Researcher: The target is the Tll2070 protein.

Target sequence: MVPVLQQCHSSAEIVVCPLDAPIAIAPEAAVLDYSLTHWASSHLWQQCQALSALVSQWGIGTGSGGLYQLPLAQTAKGTLFGEIIGCIEGTWQLPIHASDRQRQTLYGLGRRLLDHLQAPVGCYFLQFGWSGEVVFDRLWPFPTVAALASIGVQTPDWFTAHYQCLRAMPLRDLRIPDRDTVRRLE

Starting binder: MTNKEKALQKLDELYEKKKEKIKKEAKENGYSEAKEAYKLDGLKEAKEYIRGLILVLAKEYKEN

Predicted structure:
Amino acid sequence: MVPVLQQCHSSAEIVVCPLDAPIAIAPEAAVLDYSLTHWASSHLWQQCQALSALVSQWGIGTGSGGLYQLPLAQTAKGTLFGEIIGCIEGTWQLPIHASDRQRQTLYGLGRRLLDHLQAPVGCYFLQFGWSGEVVFDRLWPFPTVAALASIGVQTPDWFTAHYQCLRAMPLRDLRIPDRDTVRRLE
Amino acid sequence: MTNKEKALQKLDELYEKKKEKIKKEAKENGYSEAKEAYKLDGLKEAKEYIRGLILVLAKEYKEN
Repeated sequence: MVPVLQQCHSSAEIVVCPLDAPIAIAPEAAVLDYSLTHWASSHLWQQCQALSALVSQWGIGTGSGGLYQLPLAQTAKGTLFGEIIGCIEGTWQLPIHASDRQRQTLYGLGRRLLDHLQAPVGCYFLQFGWSGEVVFDRLWPFPTVAALASIGVQTPDWFTAHYQCLRAMPLRDLRIPDRDTVRRLE
Repeated sequence: MTNKEKALQKLDELYEKKKEKIKKEAKENGYSEAKEAYKLDGLKEAKEYIRGLILVLAKEYKEN
């Protein structure tokens, strides 16, 4: 059972659980220390650690080292799927282009995972590899380092989107400017 | 240094201390390499998540 959340809004910035609520807007050393000490205590984090075995039971390949991540926004009004982010030659790139068939495979997996978790509102990052088919790595119940690629690129960026989901605020389009060169999911 | 820059520096300092604590705990308790790596990966991503929130939210406040 996740403890009852303390009041959490922009002016008060109260830490309730390190991975389930934004804490960065009250950057005091004690708050940071608490967050880094208790990041793994959430029930949601622990559920995510068991997903690889479950996905394997579904007949879907599993493996570590996935270079791609699919962001998923679980909002009060439904799930939004972001553009794929990839670690290509040591840099995070957004977007990575996927065919309609690849997107349906990934969106289906993402939805199935969120349904299994009965996922609370927030942003989830599905880490995977691709070898002609999806290879599940893990599901992160928060924006990862890959989300840095969205800052200044996507509106809203994934950290803002995560905060908005946690506050049950409406999440509009996840808009990314067109780019001349886009890498493909391969 | 700005308050944001001080917070990021403190975050990095705390992260390094927590990382060393995990490594010491793994040695003392005989954790497998996989278990240690899993904990270190989680800590690293948690730190980067907090860093991202600081970077983005501080940019969004115009007061002070």

Modeller: All structures and outcomes here come from computation, not from experimental measurement.

Researcher: Binder Gly52, in helix 2, only grazes target Phe159. How does G52F affect the thermodynamic favourability of binding?

Modeller: It is predicted to fall sharply, so glycine stays. No reliable bound arrangement emerges. A large ring may be hard to accommodate here with the rest of the binder unchanged.

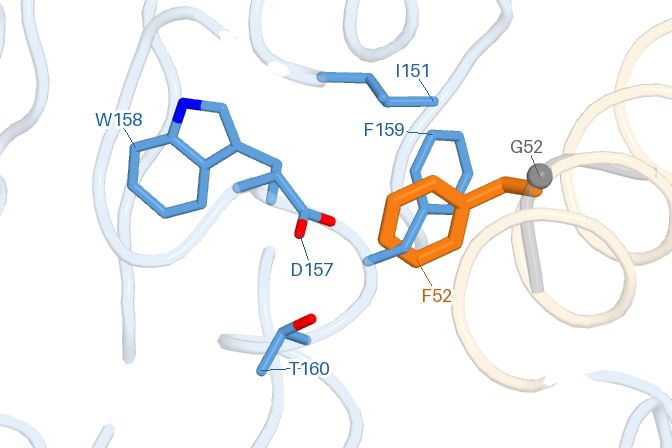
G52F overlaid on the earlier pose near target Ile151 and Phe159, with the old side chain gray, the new orange and target residues blue. Each close-up shows one of several predicted models, with close polar atoms joined by dashes; the description keeps to bonds found in a majority of the models.

Researcher: Binder Lys18, in helix 1, forms a salt bridge with target Asp33, hydrogen-bonds to Thr37 and touches Leu36. K18Y: keep or toss?

Modeller: Toss; predicted binding worsens. Tyrosine hydrogen-bonds to Asp33 and touches Thr37, which probably cannot make up for lysine's charge pairing and Leu36 contact.

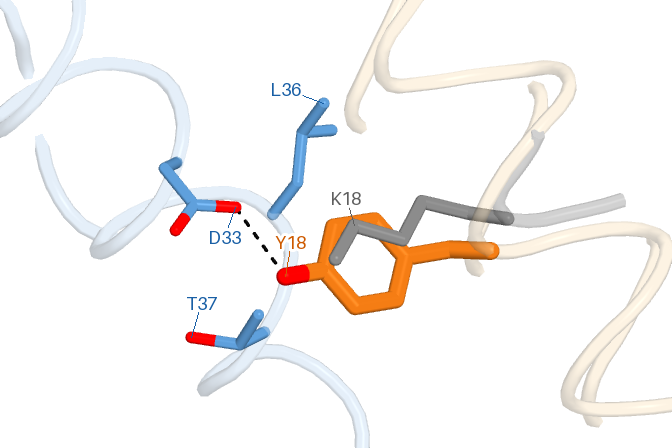
K18Y beside target Asp33, Leu36 and Thr37.

Researcher: Binder Tyr38 hydrogen-bonds to target Gln49, while binder Val56 rests against target Ile151, Asp157 and Phe159. Which way does Y38D/V56R shift affinity?

Modeller: Steeply downward, by prediction, and the incumbent stands. The candidate cannot be placed with confidence. Arginine may suit valine's partly hydrophobic site poorly, but either replacement could be responsible.

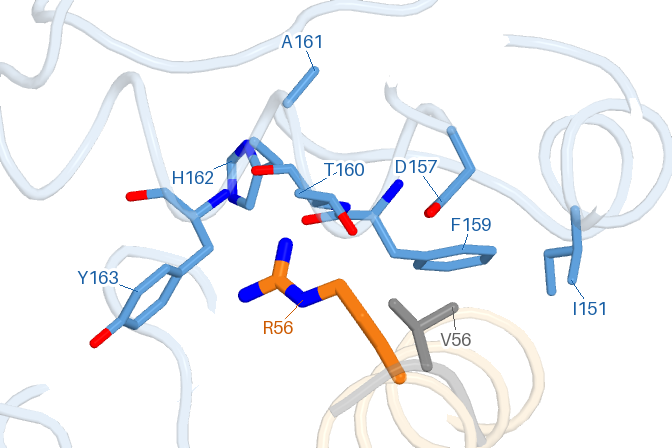
V56R overlaid on the earlier pose near target Ile151, Asp157 and Phe159.

Researcher: Binder Tyr38 meets target Gln49, Ala46 meets target Trp39, Tyr61 meets target Ile25, and Glu60 has no stable partner. If we make Y38R/A46I/E60M/Y61F, do we lose affinity?

Modeller: No, we are predicted to gain it, and this becomes the incumbent. Ile46 adds target Phe142, Met60 reaches target Thr160 and Tyr163, and Phe61 also adds Tyr163. Arg38 only brushes Gln49. Broader hydrophobic coverage probably helps, though no single replacement can take the credit.

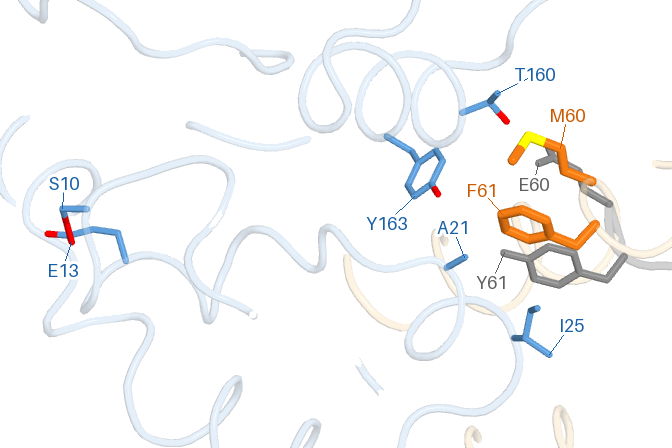
Y61F and E60M near target Ile25, Thr160 and Tyr163.

Researcher: Binder Ala7 now touches target Ala26, Leu57 touches target Tyr163, Ala58 skims target Ile25, and Phe61 contacts both Ile25 and Tyr163. How does A7L/L57V/A58L/F61Y affect the favourability of binding?

Modeller: It is computed to be about the same, so the incumbent stays. Leu7 and Leu58 reach target Pro27 and Val57 adds target Phe159, but Tyr61 loses Tyr163 and binder Ile54 loses Pro27. Gains and losses may cancel.

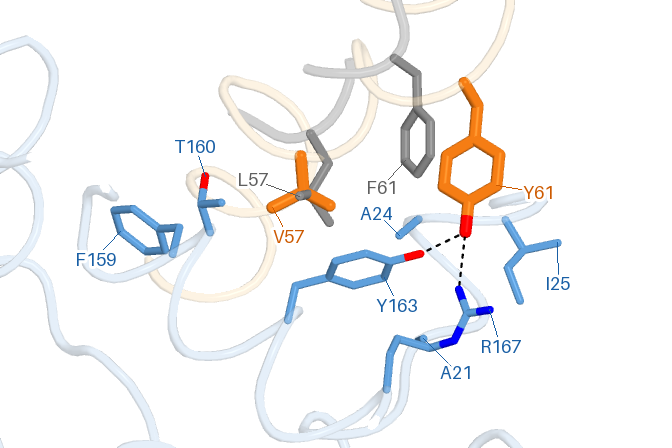
F61Y and L57V near target Ile25, Phe159 and Tyr163.

Researcher: Binder Lys18 pairs with target Asp33, and Gly42 grazes target Trp39, Trp45 and Trp140. Binder Ile46 contacts target Trp39 and Phe142, and Phe61 target Ile25 and Tyr163. K18R/G42S/I46S/F61Y: keep or toss?

Modeller: Toss; modelled binding is far worse, with no dependable complex. Putting a small polar serine where isoleucine lies against aromatic rings is one plausible cause.

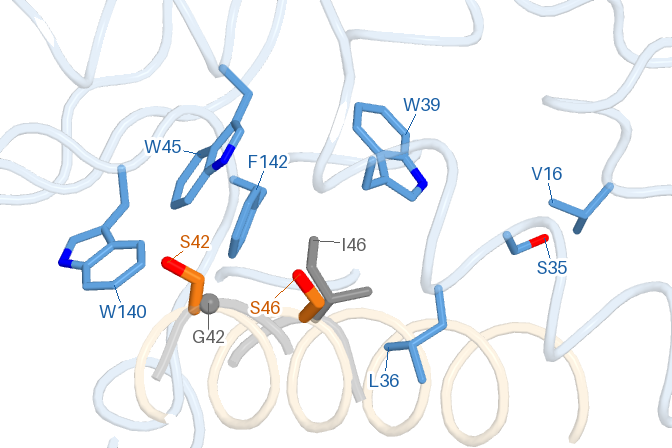
I46S and G42S near target Trp39, Trp45 and Phe142.

Researcher: Binder Glu45 lies against target Trp140 and Phe142 and hydrogen-bonds to the Val145 backbone. Binder Lys4 has no regular partner, Ala7 touches target Ala26, and Gly52 grazes target Phe159. Predict the direction of affinity for K4F/A7I/E45R/G52M.

Modeller: Downward; a large drop is expected, so we discard it. Its placement is uncertain. Reversing the charge at 45 could break the backbone bond, and bulk at 52 may contribute.

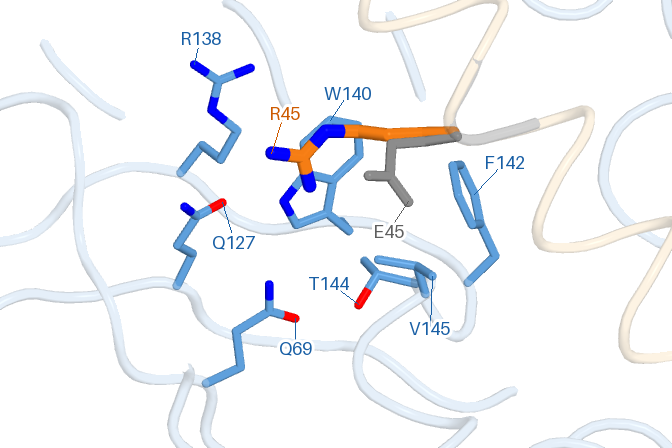
E45R overlaid on the earlier pose near target Arg138, Trp140, Phe142 and Val145.

Researcher: Binder Val56 sits among target Ile151, Asp157, Phe159 and Thr160. If we make V56L, do we lose affinity?

Modeller: Yes, predicted affinity falls greatly, so valine stays. Leucine contacts only target Thr160 and Tyr163, while binder Leu53 loses Phe159 and binder Phe61 loses Tyr163. Its shape seems to disturb neighbouring packing despite the similar chemistry.

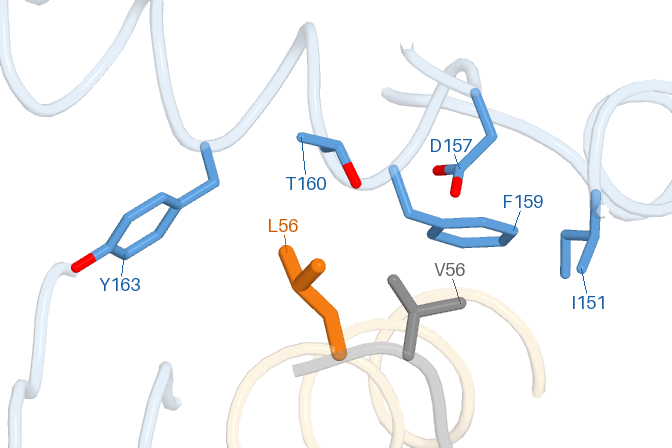
V56L among target Ile151, Phe159, Thr160 and Tyr163.

Researcher: Binder Gly42 scarcely reaches target Trp39, Trp45 and Trp140. What does G42D do to the favourability of binding?

Modeller: It goes up in the prediction, giving a new incumbent. Asp42 lies against Trp39 and Trp45 and forms a salt bridge with target Arg138, while binder Arg38 gains a hydrogen bond to target Gln49. Filling the space with a complementary charge likely explains the gain.

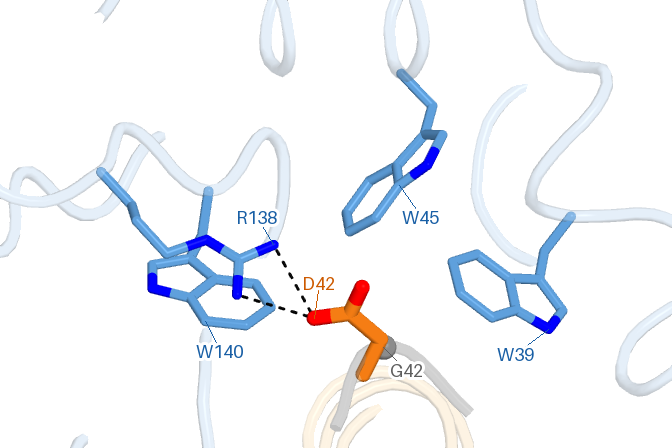
G42D near target Trp39, Trp45, Arg138 and Trp140.

Researcher: Besides that Asp42 bridge, binder Lys10 touches target Ala29 and Leu32, Ile46 touches target Trp39 and Phe142, and Gly52 skims target Phe159. K10L/D42W/I46Y/G52F: keep or toss?

Modeller: Toss; computed binding worsens greatly. Trp42 meets the target's tryptophans, Tyr46 adds target Leu19, Ser35 and Leu36, and Phe52 contacts target Leu148 and Phe159. However, Leu10 loses Leu32, and the Arg138 bridge and Gln49 bond disappear. Extra aromatic contact apparently cannot compensate.

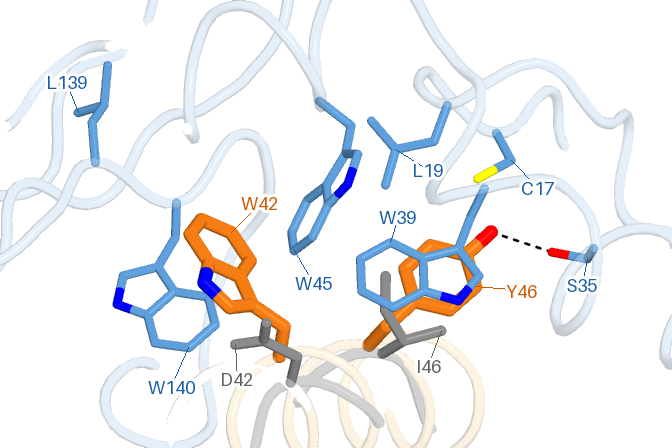
I46Y and D42W near target Leu19, Trp39, Trp45 and Trp140.

Researcher: Binder Arg38 bonds to target Gln49 and lies near target Arg138, the partner of binder Asp42. Which way does R38K/D42R move affinity?

Modeller: Far downward, by prediction, so neither is kept. No trustworthy pose results. A positive charge at 42 probably turns attraction to Arg138 into repulsion.

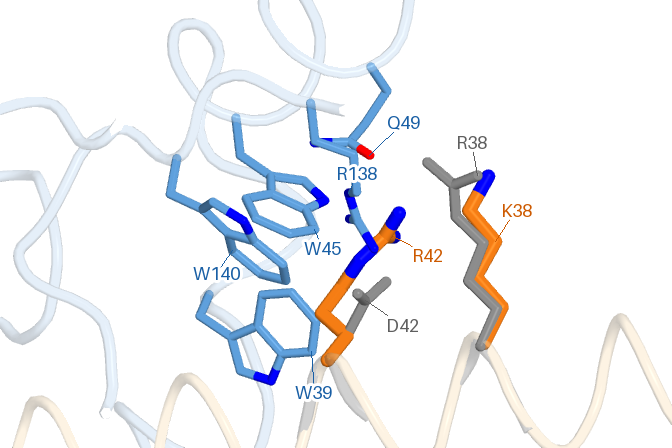
D42R and R38K overlaid on the earlier pose near target Gln49 and Arg138.

Researcher: Binder Glu45 bonds to the backbone of target Val145, and binder Leu53 leans on target Phe159. Does E45D/L53D cost us affinity?

Modeller: Yes, a large loss is predicted, and the incumbent remains. The binding geometry is unresolved. Aspartate may be too short at 45, too polar at 53, or both.

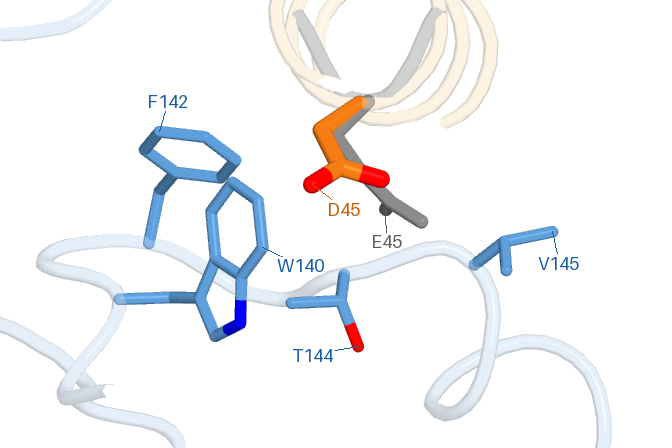
E45D overlaid on the earlier pose near target Trp140, Phe142 and Val145.

Researcher: Binder Asp42 engages target Trp39, Trp45 and Arg138. How does D42T affect the favourability of binding?

Modeller: It drops steeply in the prediction, so aspartate stays. Threonine retains only Trp45, and binder Met60 loses target Thr160. This lone replacement supports the idea that aspartate's charge and fit matter.

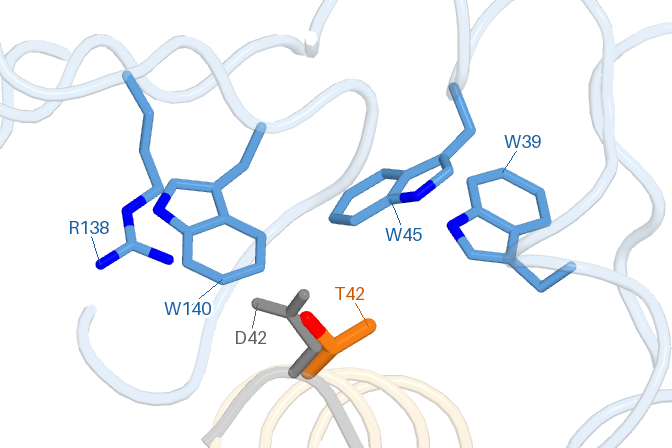
D42T near target Trp39, Trp45 and Arg138.

Researcher: Binder Leu53 rests on target Phe159. L53F: keep or toss?

Modeller: Toss; predicted binding weakens. Phenylalanine keeps Phe159 and adds target Ile23, His162 and Tyr163, so the contacts do not explain the decline.

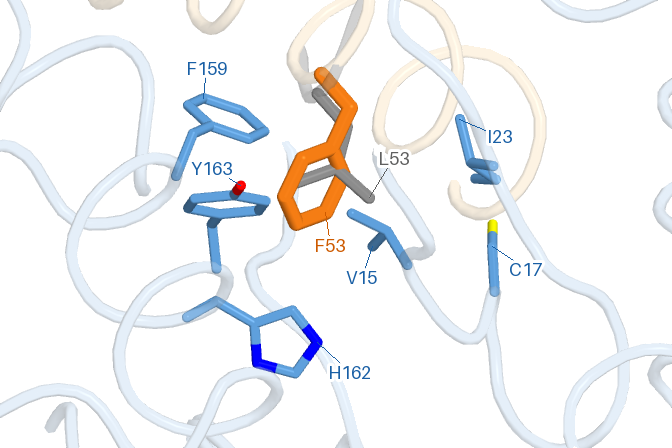
L53F among target Ile23, Phe159, His162 and Tyr163.

Researcher: Binder Lys4 brushes target Ala26, Leu11 contacts target Leu32 and Leu36, and Glu45 bonds to target Val145. Binder Tyr49 touches target Pro18, Phe142 and Pro143 and hydrogen-bonds to His162. Where does K4R/L11E/E45H/Y49W send affinity?

Modeller: Downward; the expected drop is large, and we keep the incumbent. No credible complex forms. Charge on a hydrophobic patch and disruption of the hydrogen bonds could each contribute.

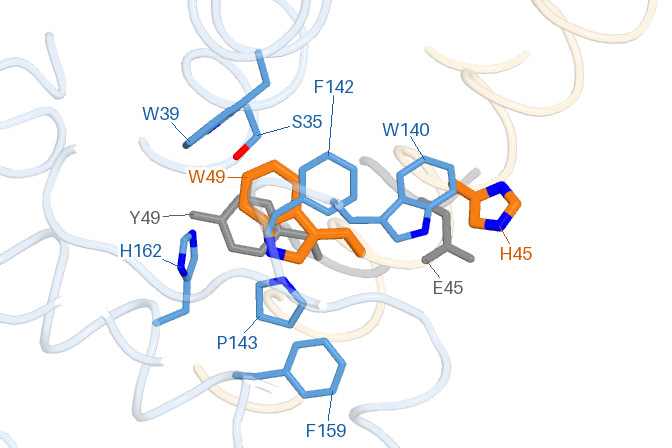
Y49W and E45H near target Trp140, Phe142 and His162.

Researcher: Binder Lys44 and Leu55 make no lasting contact with the target. If we make K44F/L55I, do we lose affinity?

Modeller: No, predicted affinity rises, and both are carried forward. Phe44 settles against target Val145, while Ile55 still lacks a partner. The new hydrophobic contact is a plausible reason, though neither replacement appears alone.

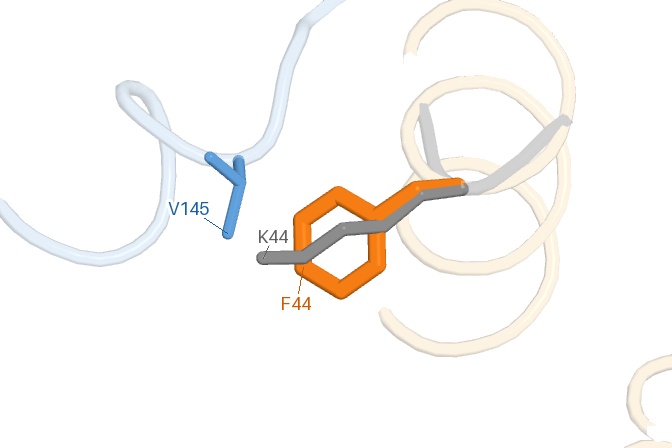
K44F beside target Val145.

Researcher: Binder Lys18 engages target Asp33, Leu36 and Thr37, and binder Val56 touches target Ile151 and Phe159. How does K18M/V56Q affect the favourability of binding?

Modeller: It is essentially unaffected in the prediction, so the incumbent holds. Met18 loses the salt bridge and hydrogen bond but still touches Leu36 and Thr37. Gln56 keeps valine's partners and adds target Asp157. Preserved packing may suffice, or opposing effects may cancel.

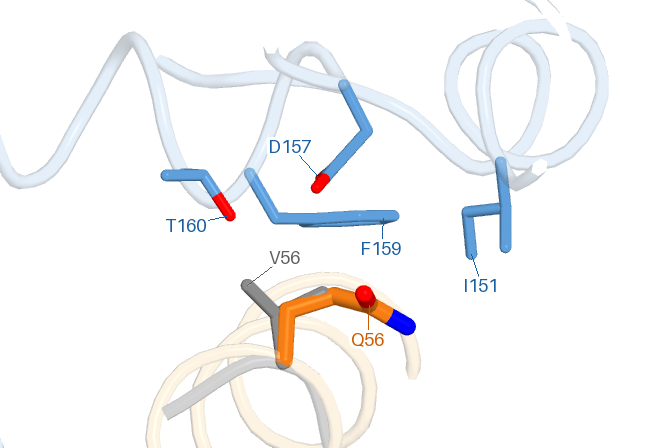
V56Q near target Ile151, Asp157 and Phe159.

Researcher: Binder Tyr15 grazes target Leu36, Lys18 pairs with target Asp33, and Phe44 and Glu48 touch target Val145. Y15I/K18N/F44L/E48I: keep or toss?

Modeller: Toss; modelled binding worsens. Ile48 adds target Leu148, but Ile15, Asn18 and Leu44 have no consistent partners. The binder shifts, losing its bond to target Gln49 and its Leu53 contact with target Phe159. These losses probably outweigh the gains.

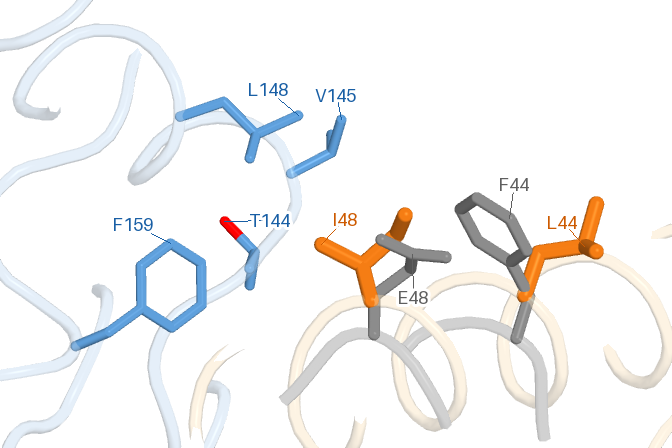
E48I and F44L near target Val145 and Leu148.

Researcher: Which design is best overall?

Modeller: The one carrying Y38R/G42D/K44F/A46I/L55I/E60M/Y61F. It is predicted to bind far better than the start, with a confidently modelled interface.

Final binder: MTNKEKALQKLDELYEKKKEKIKKEAKENGYSEAKEARKLDDLFEIKEYIRGLIIVLAKMFKEN

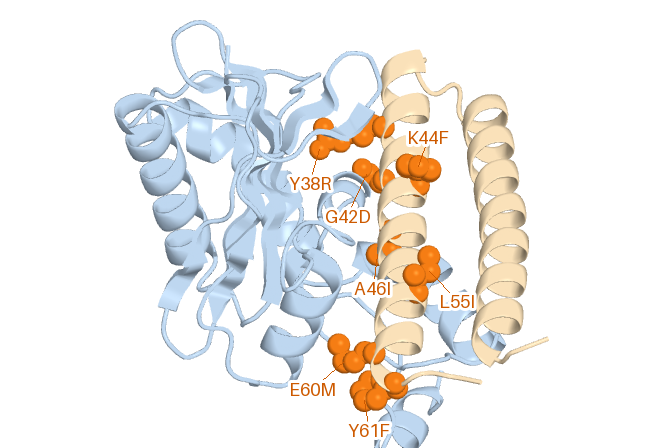
The final complex, with the target pale blue, the binder pale orange and side chains that differ from the start as orange spheres.

Researcher: What does this target want from a binder?

Modeller: The predictions favour hydrophobic coverage with well-placed polar anchors. On helix 2, the clearest preference is aspartate at 42, facing target Arg138 beside Trp39 and Trp45. They also favour retaining binder Glu45 and Tyr49 for hydrogen bonds to the target's Val145 backbone and His162, though that evidence comes from combined replacements.

Binder Leu53 and Val56 suit the surface around target Phe159. The grouped gains suggest nonpolar side chains at 44 against target Val145, at 46 against target Trp39 and Phe142, and at 60 and 61 around target Tyr163. On helix 1, Leu11 and Leu14 cover the target's Leu32 and Leu36 patch, and Lys18 pairs with target Asp33, although Met18 is tolerated together with Gln56.

The predictions argue against giving up the negative charge at 42, putting charges at 11 or 53, and adding bulk at 52. They also disfavour phenylalanine at 53 and leucine at 56, where a larger hydrophobic side chain does worse than the one it replaces.